Designing a minibinder against an Oxalobacteraceae GTPase

The starting design was a 66-residue minibinder with helices and a strand, and modelling could not place it reliably on its target, a GTPase from Oxalobacteraceae (possibly a single domain of that protein). All structures and binding effects described here were computed, not measured in a laboratory.

Target sequence: MTVPAGGQPAGVNLTITTVVTGPTAGAREAAIHAAIHADSAVHPGMHTAVILEGLADANSPLAECGPEVTVVRIAPGCLCCTGNLVLRVSLNRLLRRPPARLLISLANAEHAGQLRGMLENAPYVGLLTLGTNWHVCLT

Starting binder: HLSPKEELAMVERRLEAFMDRELERNSPGSPKARLIIVTPEGRAEFFGMSVKEFERYLKRVVAAAQ

The predicted pose of the binder on its target:
Amino acid sequence: MTVPAGGQPAGVNLTITTVVTGPTAGAREAAIHAAIHADSAVHPGMHTAVILEGLADANSPLAECGPEVTVVRIAPGCLCCTGNLVLRVSLNRLLRRPPARLLISLANAEHAGQLRGMLENAPYVGLLTLGTNWHVCLT
Amino acid sequence: HLSPKEELAMVERRLEAFMDRELERNSPGSPKARLIIVTPEGRAEFFGMSVKEFERYLKRVVAAAQ
Repeated sequence: MTVPAGGQPAGVNLTITTVVTGPTAGAREAAIHAAIHADSAVHPGMHTAVILEGLADANSPLAECGPEVTVVRIAPGCLCCTGNLVLRVSLNRLLRRPPARLLISLANAEHAGQLRGMLENAPYVGLLTLGTNWHVCLT
Repeated sequence: HLSPKEELAMVERRLEAFMDRELERNSPGSPKARLIIVTPEGRAEFFGMSVKEFERYLKRVVAAAQ
């Protein structure tokens, strides 16, 4: 099975951003971990940021990522409520040192449209390239 | 005593300070950042509240600031 290369956007001006949805936090985190691992094999040293909505899992594979990965965990419900305040603060601080890639694990898929809308507007529209939503299926 | 808009600005400022500290602690070459940690008792590391209490507080402050 061929994993797509980290791609043409690696090292570009804009952060390549994917919103990840799925039925459980574990499924979303496992998928993100696999994608980061595949990217690391193709683009060593690429800076990746991950924003995780969900309770900490003692066995999360993302806890073992190397120094090129920045992980921000946000409590469930805090990503999308209150005008995205917690997300906006987190994102603004991460973008002070823009990563090449950003993945956002969103707990409630019903909020994906609202989240995409926020990310596609100022100030983020000039900072992020937002890809197609990645919906992880249960196995 | 604070107006709703002043309270919202204060909450935002405290979140920014918290995030700056966590990102500094977890700079390149450091362990991964954890900016909001939920304990087994369901407490958030922000403001000394549980996650549920903090979510309710934020909703109230944002609504009042409209």

Each variant was built from the best design so far, called the reference, and compared with it. Changes came in pairs, so neither partner could be judged alone. Changed residues always belong to the binder.

Aspartate 20 to tyrosine, in the first helix, and lysine 32 to valine, in a loop, lowered predicted binding. Both removed a charge, but with neither design reliably placed, no contact could explain the result.

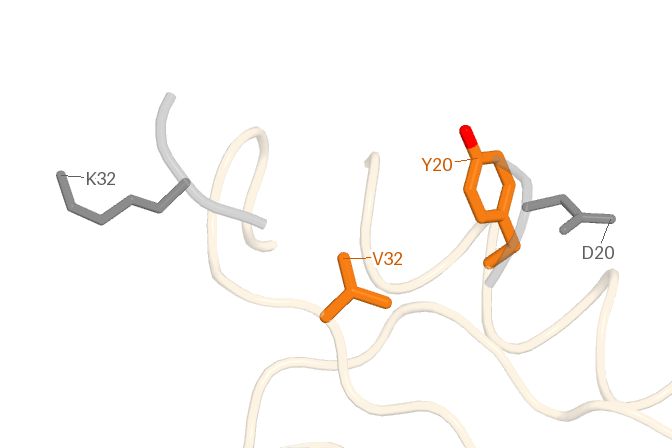
Aspartate 20 to tyrosine and lysine 32 to valine, old binder overlaid on the new pose; close-ups show old side chains gray, new ones orange and target residues blue, though none is near enough here. Throughout, dashed lines are the polar contacts of just the one model drawn; a bond that most other predictions lack is treated as absent in the text.

For leucine 15 to tyrosine, in the first helix, with phenylalanine 54 to methionine, in the third, computed affinity came out behind the reference. One site gained an aromatic ring and the other lost one, and the binder's position stayed uncertain.

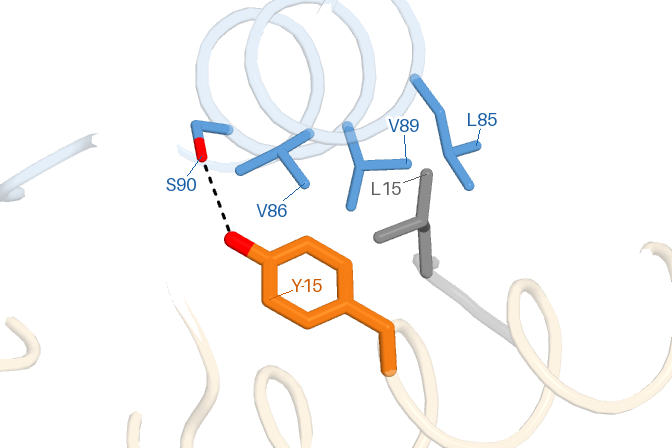
Leucine 15 to tyrosine, with target Leu85, Val86, Val89 and Ser90.

With glutamate 55 to methionine and leucine 58 to lysine installed in the third helix, the design was predicted to be an inferior binder. Lysine put a charge at a hydrophobic position, but there was no dependable pose to interpret.

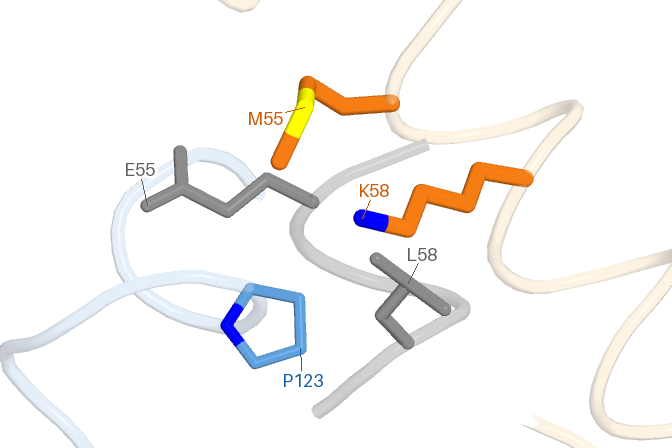
Glutamate 55 to methionine and leucine 58 to lysine, old binder overlaid on the new pose, with target Pro123.

Versus the reference, leucine 15 to tryptophan with lysine 32 to isoleucine bound worse in the model. The extra hydrophobic bulk did not settle the binder on the target.

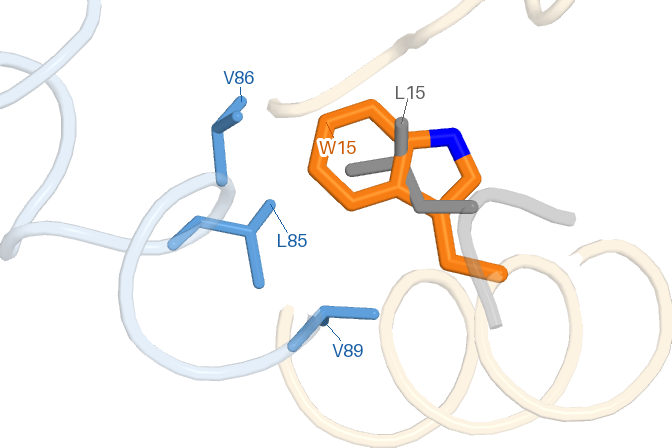
Leucine 15 to tryptophan, with target Leu85, Val86 and Val89.

Leucine 23 to methionine, in the first helix, and lysine 59 to glutamate, in the third, decreased predicted binding. A more flexible side chain and a reversed charge left the placement unresolved.

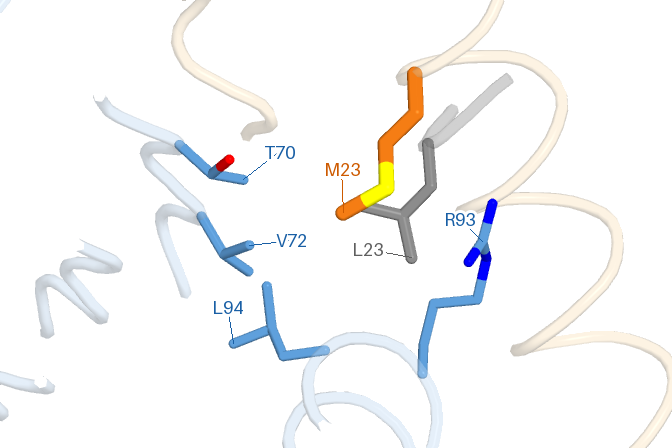
Leucine 23 to methionine, with target Thr70, Val72, Arg93 and Leu94.

The modelled affinity of aspartate 20 to glutamate with lysine 59 to methionine trailed the reference. One change lengthened an acid and the other removed a positive charge, again without a trustworthy pose.

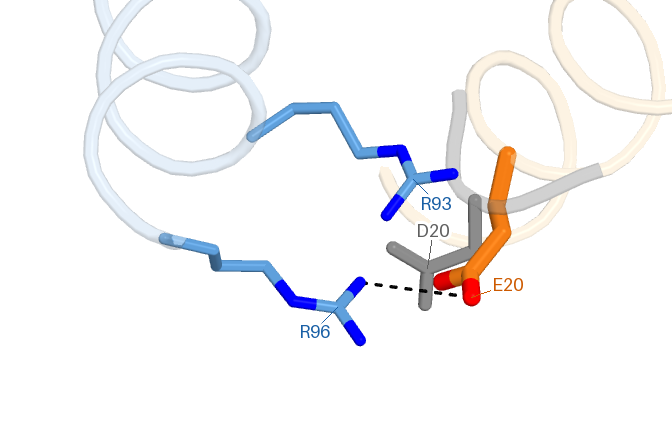
Aspartate 20 to glutamate, with target Arg93 and Arg96.

With glutamate 16 to lysine and leucine 23 to phenylalanine in the first helix, the binder was expected to be poorer. The charge reversal and added ring yielded no reliable contacts to explain why.

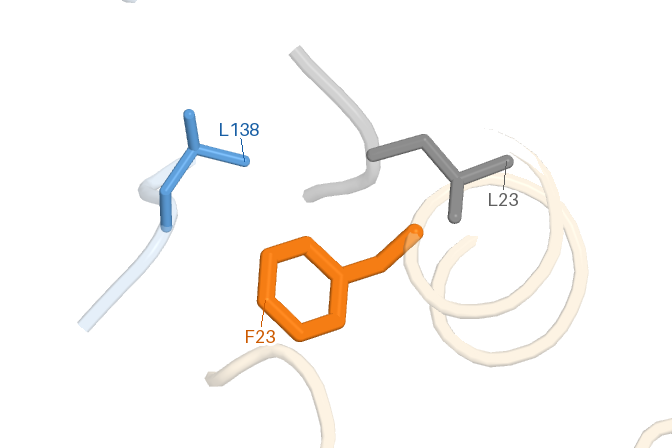
Leucine 23 to phenylalanine, old binder overlaid on the new pose, with target Leu138.

Compared with the reference, glutamate 12 to isoleucine, in the first helix, with valine 38 to phenylalanine, in the strand, was predicted to bind better. The binder now had a defined position, with Ile12 against the target's Leu85 and Phe38 against its Ala75. Burying an acid against leucine is costly, so isoleucine plausibly suited that surface better, while the ring offered more area for packing. This variant became the reference.

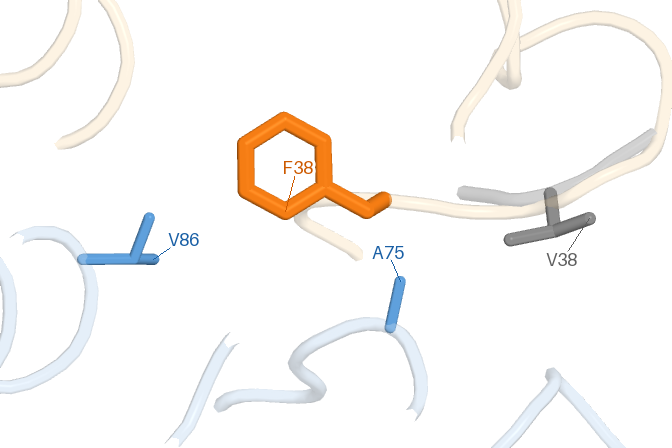
Valine 38 to phenylalanine, old binder overlaid on the new pose, with target Ala75 and Val86.

Leucine 23 to glutamate and arginine 43 to methionine, the latter in the second helix, produced a large increase in predicted binding. Leu23 had rested against the target's Arg93, whereas Glu23 formed a salt bridge with it. Arg43 had no consistent partner, whereas Met43 packed against target Cys78 and Val86. Each new side chain seemed to match its surroundings, acid to base and nonpolar to nonpolar.

The pose also shifted. Binder Glu16 traded its salt bridge from Arg93 to Arg96, Ile12 reached Val89, Leu15 reached Leu85, and Met19 left Val72. Both changes were carried forward.

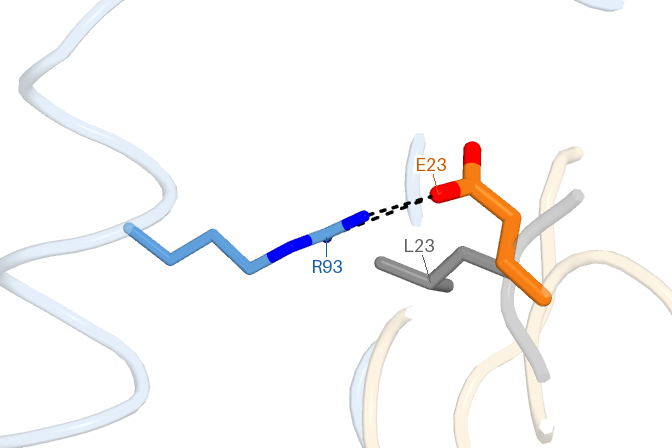
Leucine 23 to glutamate, old binder overlaid on the new pose, with target Arg93.

For proline 31 to asparagine, in the loop, with methionine 43 to histidine, computed affinity fell behind the reference. Position 31 only grazed the target either way. His43 kept target Val86 but lost Cys78, suggesting that a polar ring fitted there less well than a flexible nonpolar chain. The binder's strand also lost packing on Thr70, Val72 and Val86, despite new contacts elsewhere.

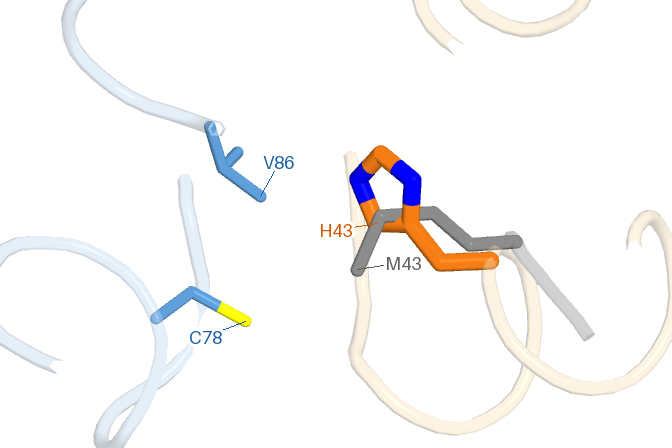
Methionine 43 to histidine, with target Cys78 and Val86.

With glutamate 23 to glutamine and lysine 59 to glutamate installed, the model gave an inferior binder. Glutamine has nearly glutamate's shape without its charge, and the salt bridge to target Arg93 became a hydrogen bond. Position 59 lost only a glancing touch on Cys81, so the missing charge at 23 was the likelier cause.

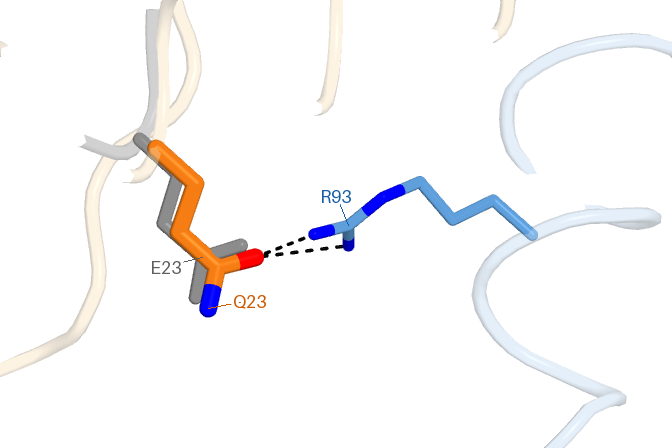
Glutamate 23 to glutamine, with target Arg93.

Versus the reference, leucine 15 to methionine with isoleucine 36 to leucine, in the strand, was predicted to bind far worse. Met15 kept target Leu85 and Val89 and added Val86. Leu36 kept the backbone hydrogen bonds to Val71 and Arg73 and the packing on Val72. Binder Phe38, however, lost Ile74 and Val86, and Met19 lost Ser90, while other contacts formed. Isoleucine's branching near the backbone favors strands, which may have mattered, but the contacts did not clearly explain so large a drop.

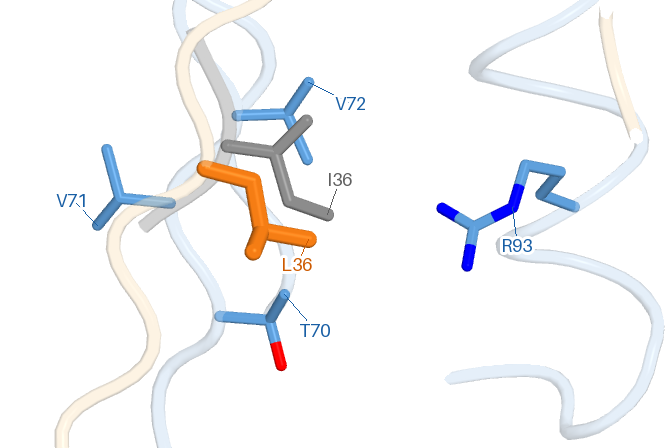
Isoleucine 36 to leucine, with target Thr70, Val71, Val72 and Arg93.

Leucine 15 to aspartate and aspartate 20 to valine caused a large decrease in predicted binding. Leu15 had packed against target Leu85 and Val89, and Asp20 had formed a salt bridge with Arg93. Afterwards the binder could no longer be placed reliably, probably because a charge now faced the hydrophobic patch and a nonpolar group faced the arginine.

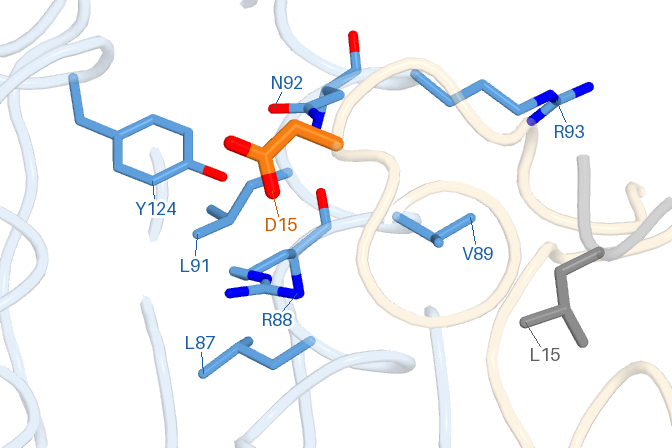
Leucine 15 to aspartate, variant overlaid on the earlier pose, with target residues including Arg88, Val89, Asn92 and Arg93.

The modelled affinity of glutamate 16 to proline with aspartate 20 to serine came out far behind the reference. Pro16 packed against target Val89 but gave up the salt bridge to Arg96, and Ser20 offered Arg93 only a hydrogen bond. Binder Ile12 also lost Val89. Beyond the lost charges, proline may have strained the helix, since it cannot donate a backbone hydrogen bond.

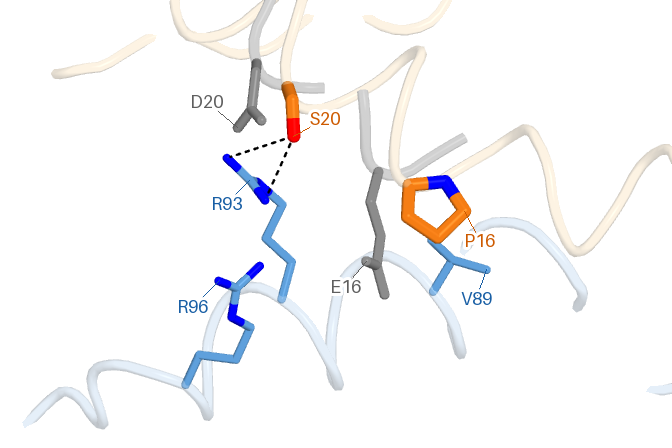
Glutamate 16 to proline and aspartate 20 to serine, with target Val89, Arg93 and Arg96.

With glutamate 23 to valine and phenylalanine 38 to valine, the design was expected to be a weaker binder. Val23 merely brushed target Arg93, with no salt bridge. Val38 kept the backbone bonds to Arg73 and Ala75 and the packing on Ile74 and Val86, but no longer reached Val72. Either loss could have outweighed a new contact between binder Thr39 and Ala75.

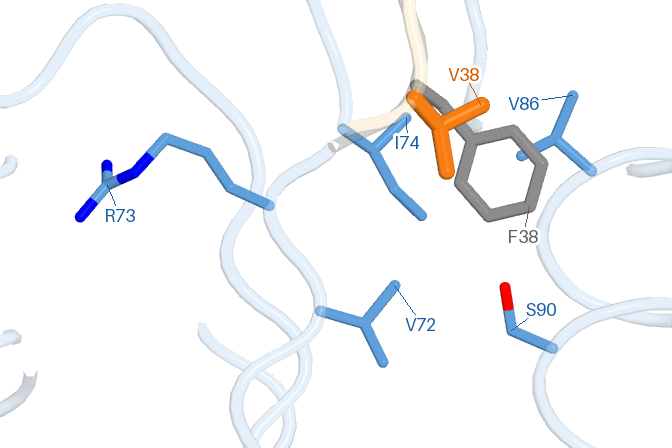
Phenylalanine 38 to valine, with target Val72, Arg73, Ile74, Val86 and Ser90.

Against the reference, glutamate 23 to aspartate with methionine 43 to phenylalanine bound far worse in the model. Asp23 retained the salt bridge to target Arg93, while Phe43, like histidine earlier, kept Val86 and lost Cys78. The first helix exchanged several contacts, and binder Ala33 lost its backbone bond to Cys65. A rigid ring at 43 or a shorter acid at 23 may have disturbed the wider fit.

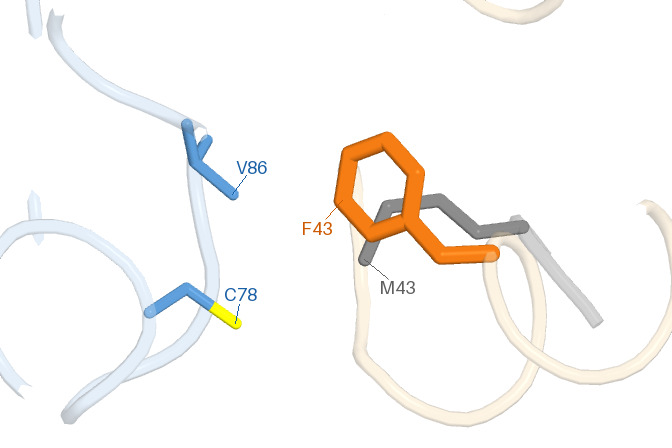
Methionine 43 to phenylalanine, with target Cys78 and Val86.

Leucine 15 to isoleucine and glutamate 16 to aspartate reduced predicted binding. Ile15 still packed against target Leu85 and Val89, and Asp16 added a salt bridge to Arg93 while keeping Arg96. Yet binder Ile12 lost Val89, and Arg34 lost its backbone bonding to Val69 and its packing on Thr70. Both new residues favor helices less than those they replaced, so the local gain may have cost fit elsewhere.

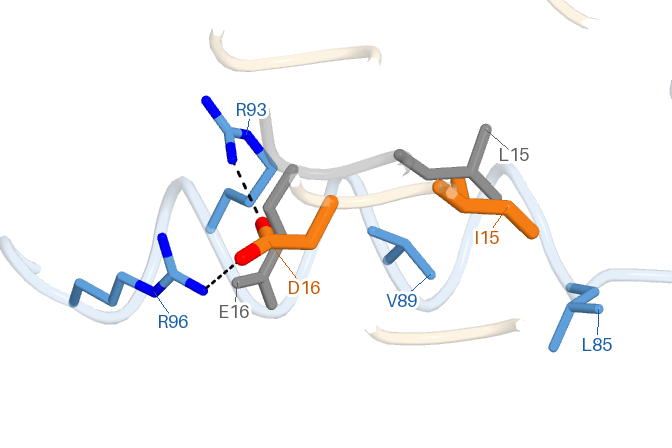
Leucine 15 to isoleucine and glutamate 16 to aspartate, with target Leu85, Val89, Arg93 and Arg96.

For isoleucine 12 to methionine with proline 31 to serine, computed affinity came out ahead of the reference. Met12 kept target Leu85 and Val89 and also reached Arg88, whose side chain has a nonpolar stem to pack against. Binder Glu16 gained packing on Arg93. Ser31 skimmed Cys65, Gly66 and Pro67 just as proline had, so methionine's reach was the more visible explanation, though a loop effect remained possible. This variant became the reference.

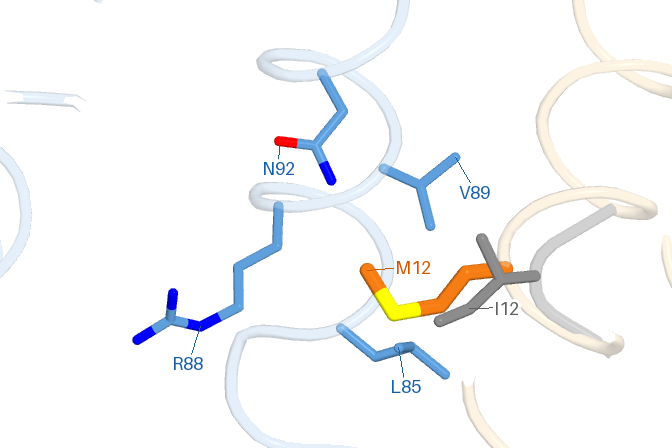
Isoleucine 12 to methionine, with target Leu85, Arg88, Val89 and Asn92.

With serine 30 to alanine and alanine 33 to lysine installed in the loop, the binder was predicted to be far inferior. Position 30 lost a faint contact with target Pro67. Ala33 had packed against Cys65 and Val69 and bonded to the Cys65 backbone, whereas Lys33 only hydrogen-bonded to the Val69 backbone. Neighboring binder Arg34 lost its hold on Pro67, Val69 and Thr70, despite a new salt bridge from Asp20 to Arg96. The long lysine probably pried open this end of the strand pairing.

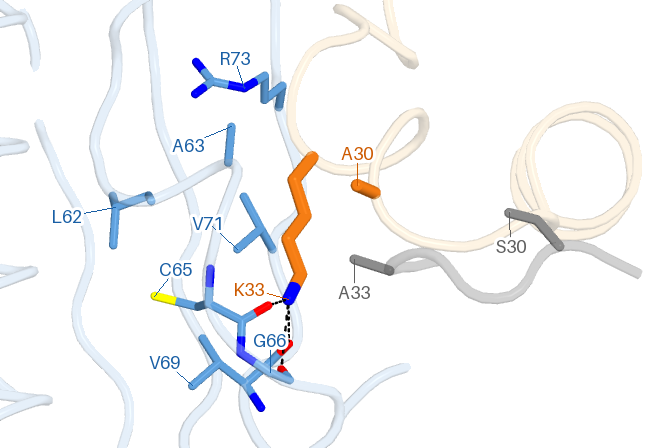
Serine 30 to alanine and alanine 33 to lysine, old binder overlaid on the new pose, with target residues including Cys65, Gly66 and Val69.

The best design overall carried Met12, Glu23, Ser31, Phe38 and Met43 in place of the starting residues. It was predicted to bind far better than the start, with a confidently modelled interface.

Final binder: HLSPKEELAMVMRRLEAFMDREEERNSPGSSKARLIIFTPEGMAEFFGMSVKEFERYLKRVVAAAQ

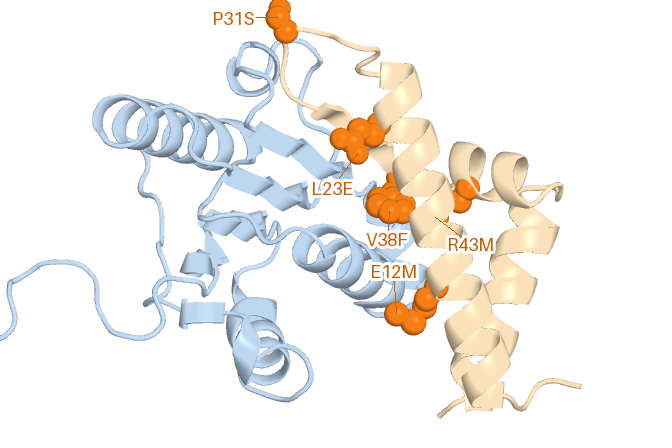
The final complex, target pale blue and binder pale orange, with side chains that differ from the start as orange spheres.

For this target, the predictions favor a binder that pairs with its exposed strand and covers the neighboring helix. Binder Arg34, Ile36 and Phe38 supply backbone hydrogen bonds from target Val69 to Ala75, with Leu35 packing alongside and a small Ala33 fitting against Cys65. The target's nonpolar surface around Leu85, Val86 and Val89 suits methionine at 12 and 19, leucine at 15 and 58, and phenylalanine at 38, while Pro40 and a flexible Met43 cover Cys78. Target Arg93 and Arg96 call for acids, here Glu16, Asp20 and Glu23.

Bearing in mind that every change was tested in a pair, the predictions argue against neutralizing those acids, putting proline in the first helix, placing a ring at 43 or lysine at 33, and replacing Leu15, especially with a charge. Even conservative swaps, such as leucine at 36 or aspartate at 16 or 23, appeared only in variants with weaker predicted binding, so keeping a residue's own contacts did not guarantee the fit of the whole interface.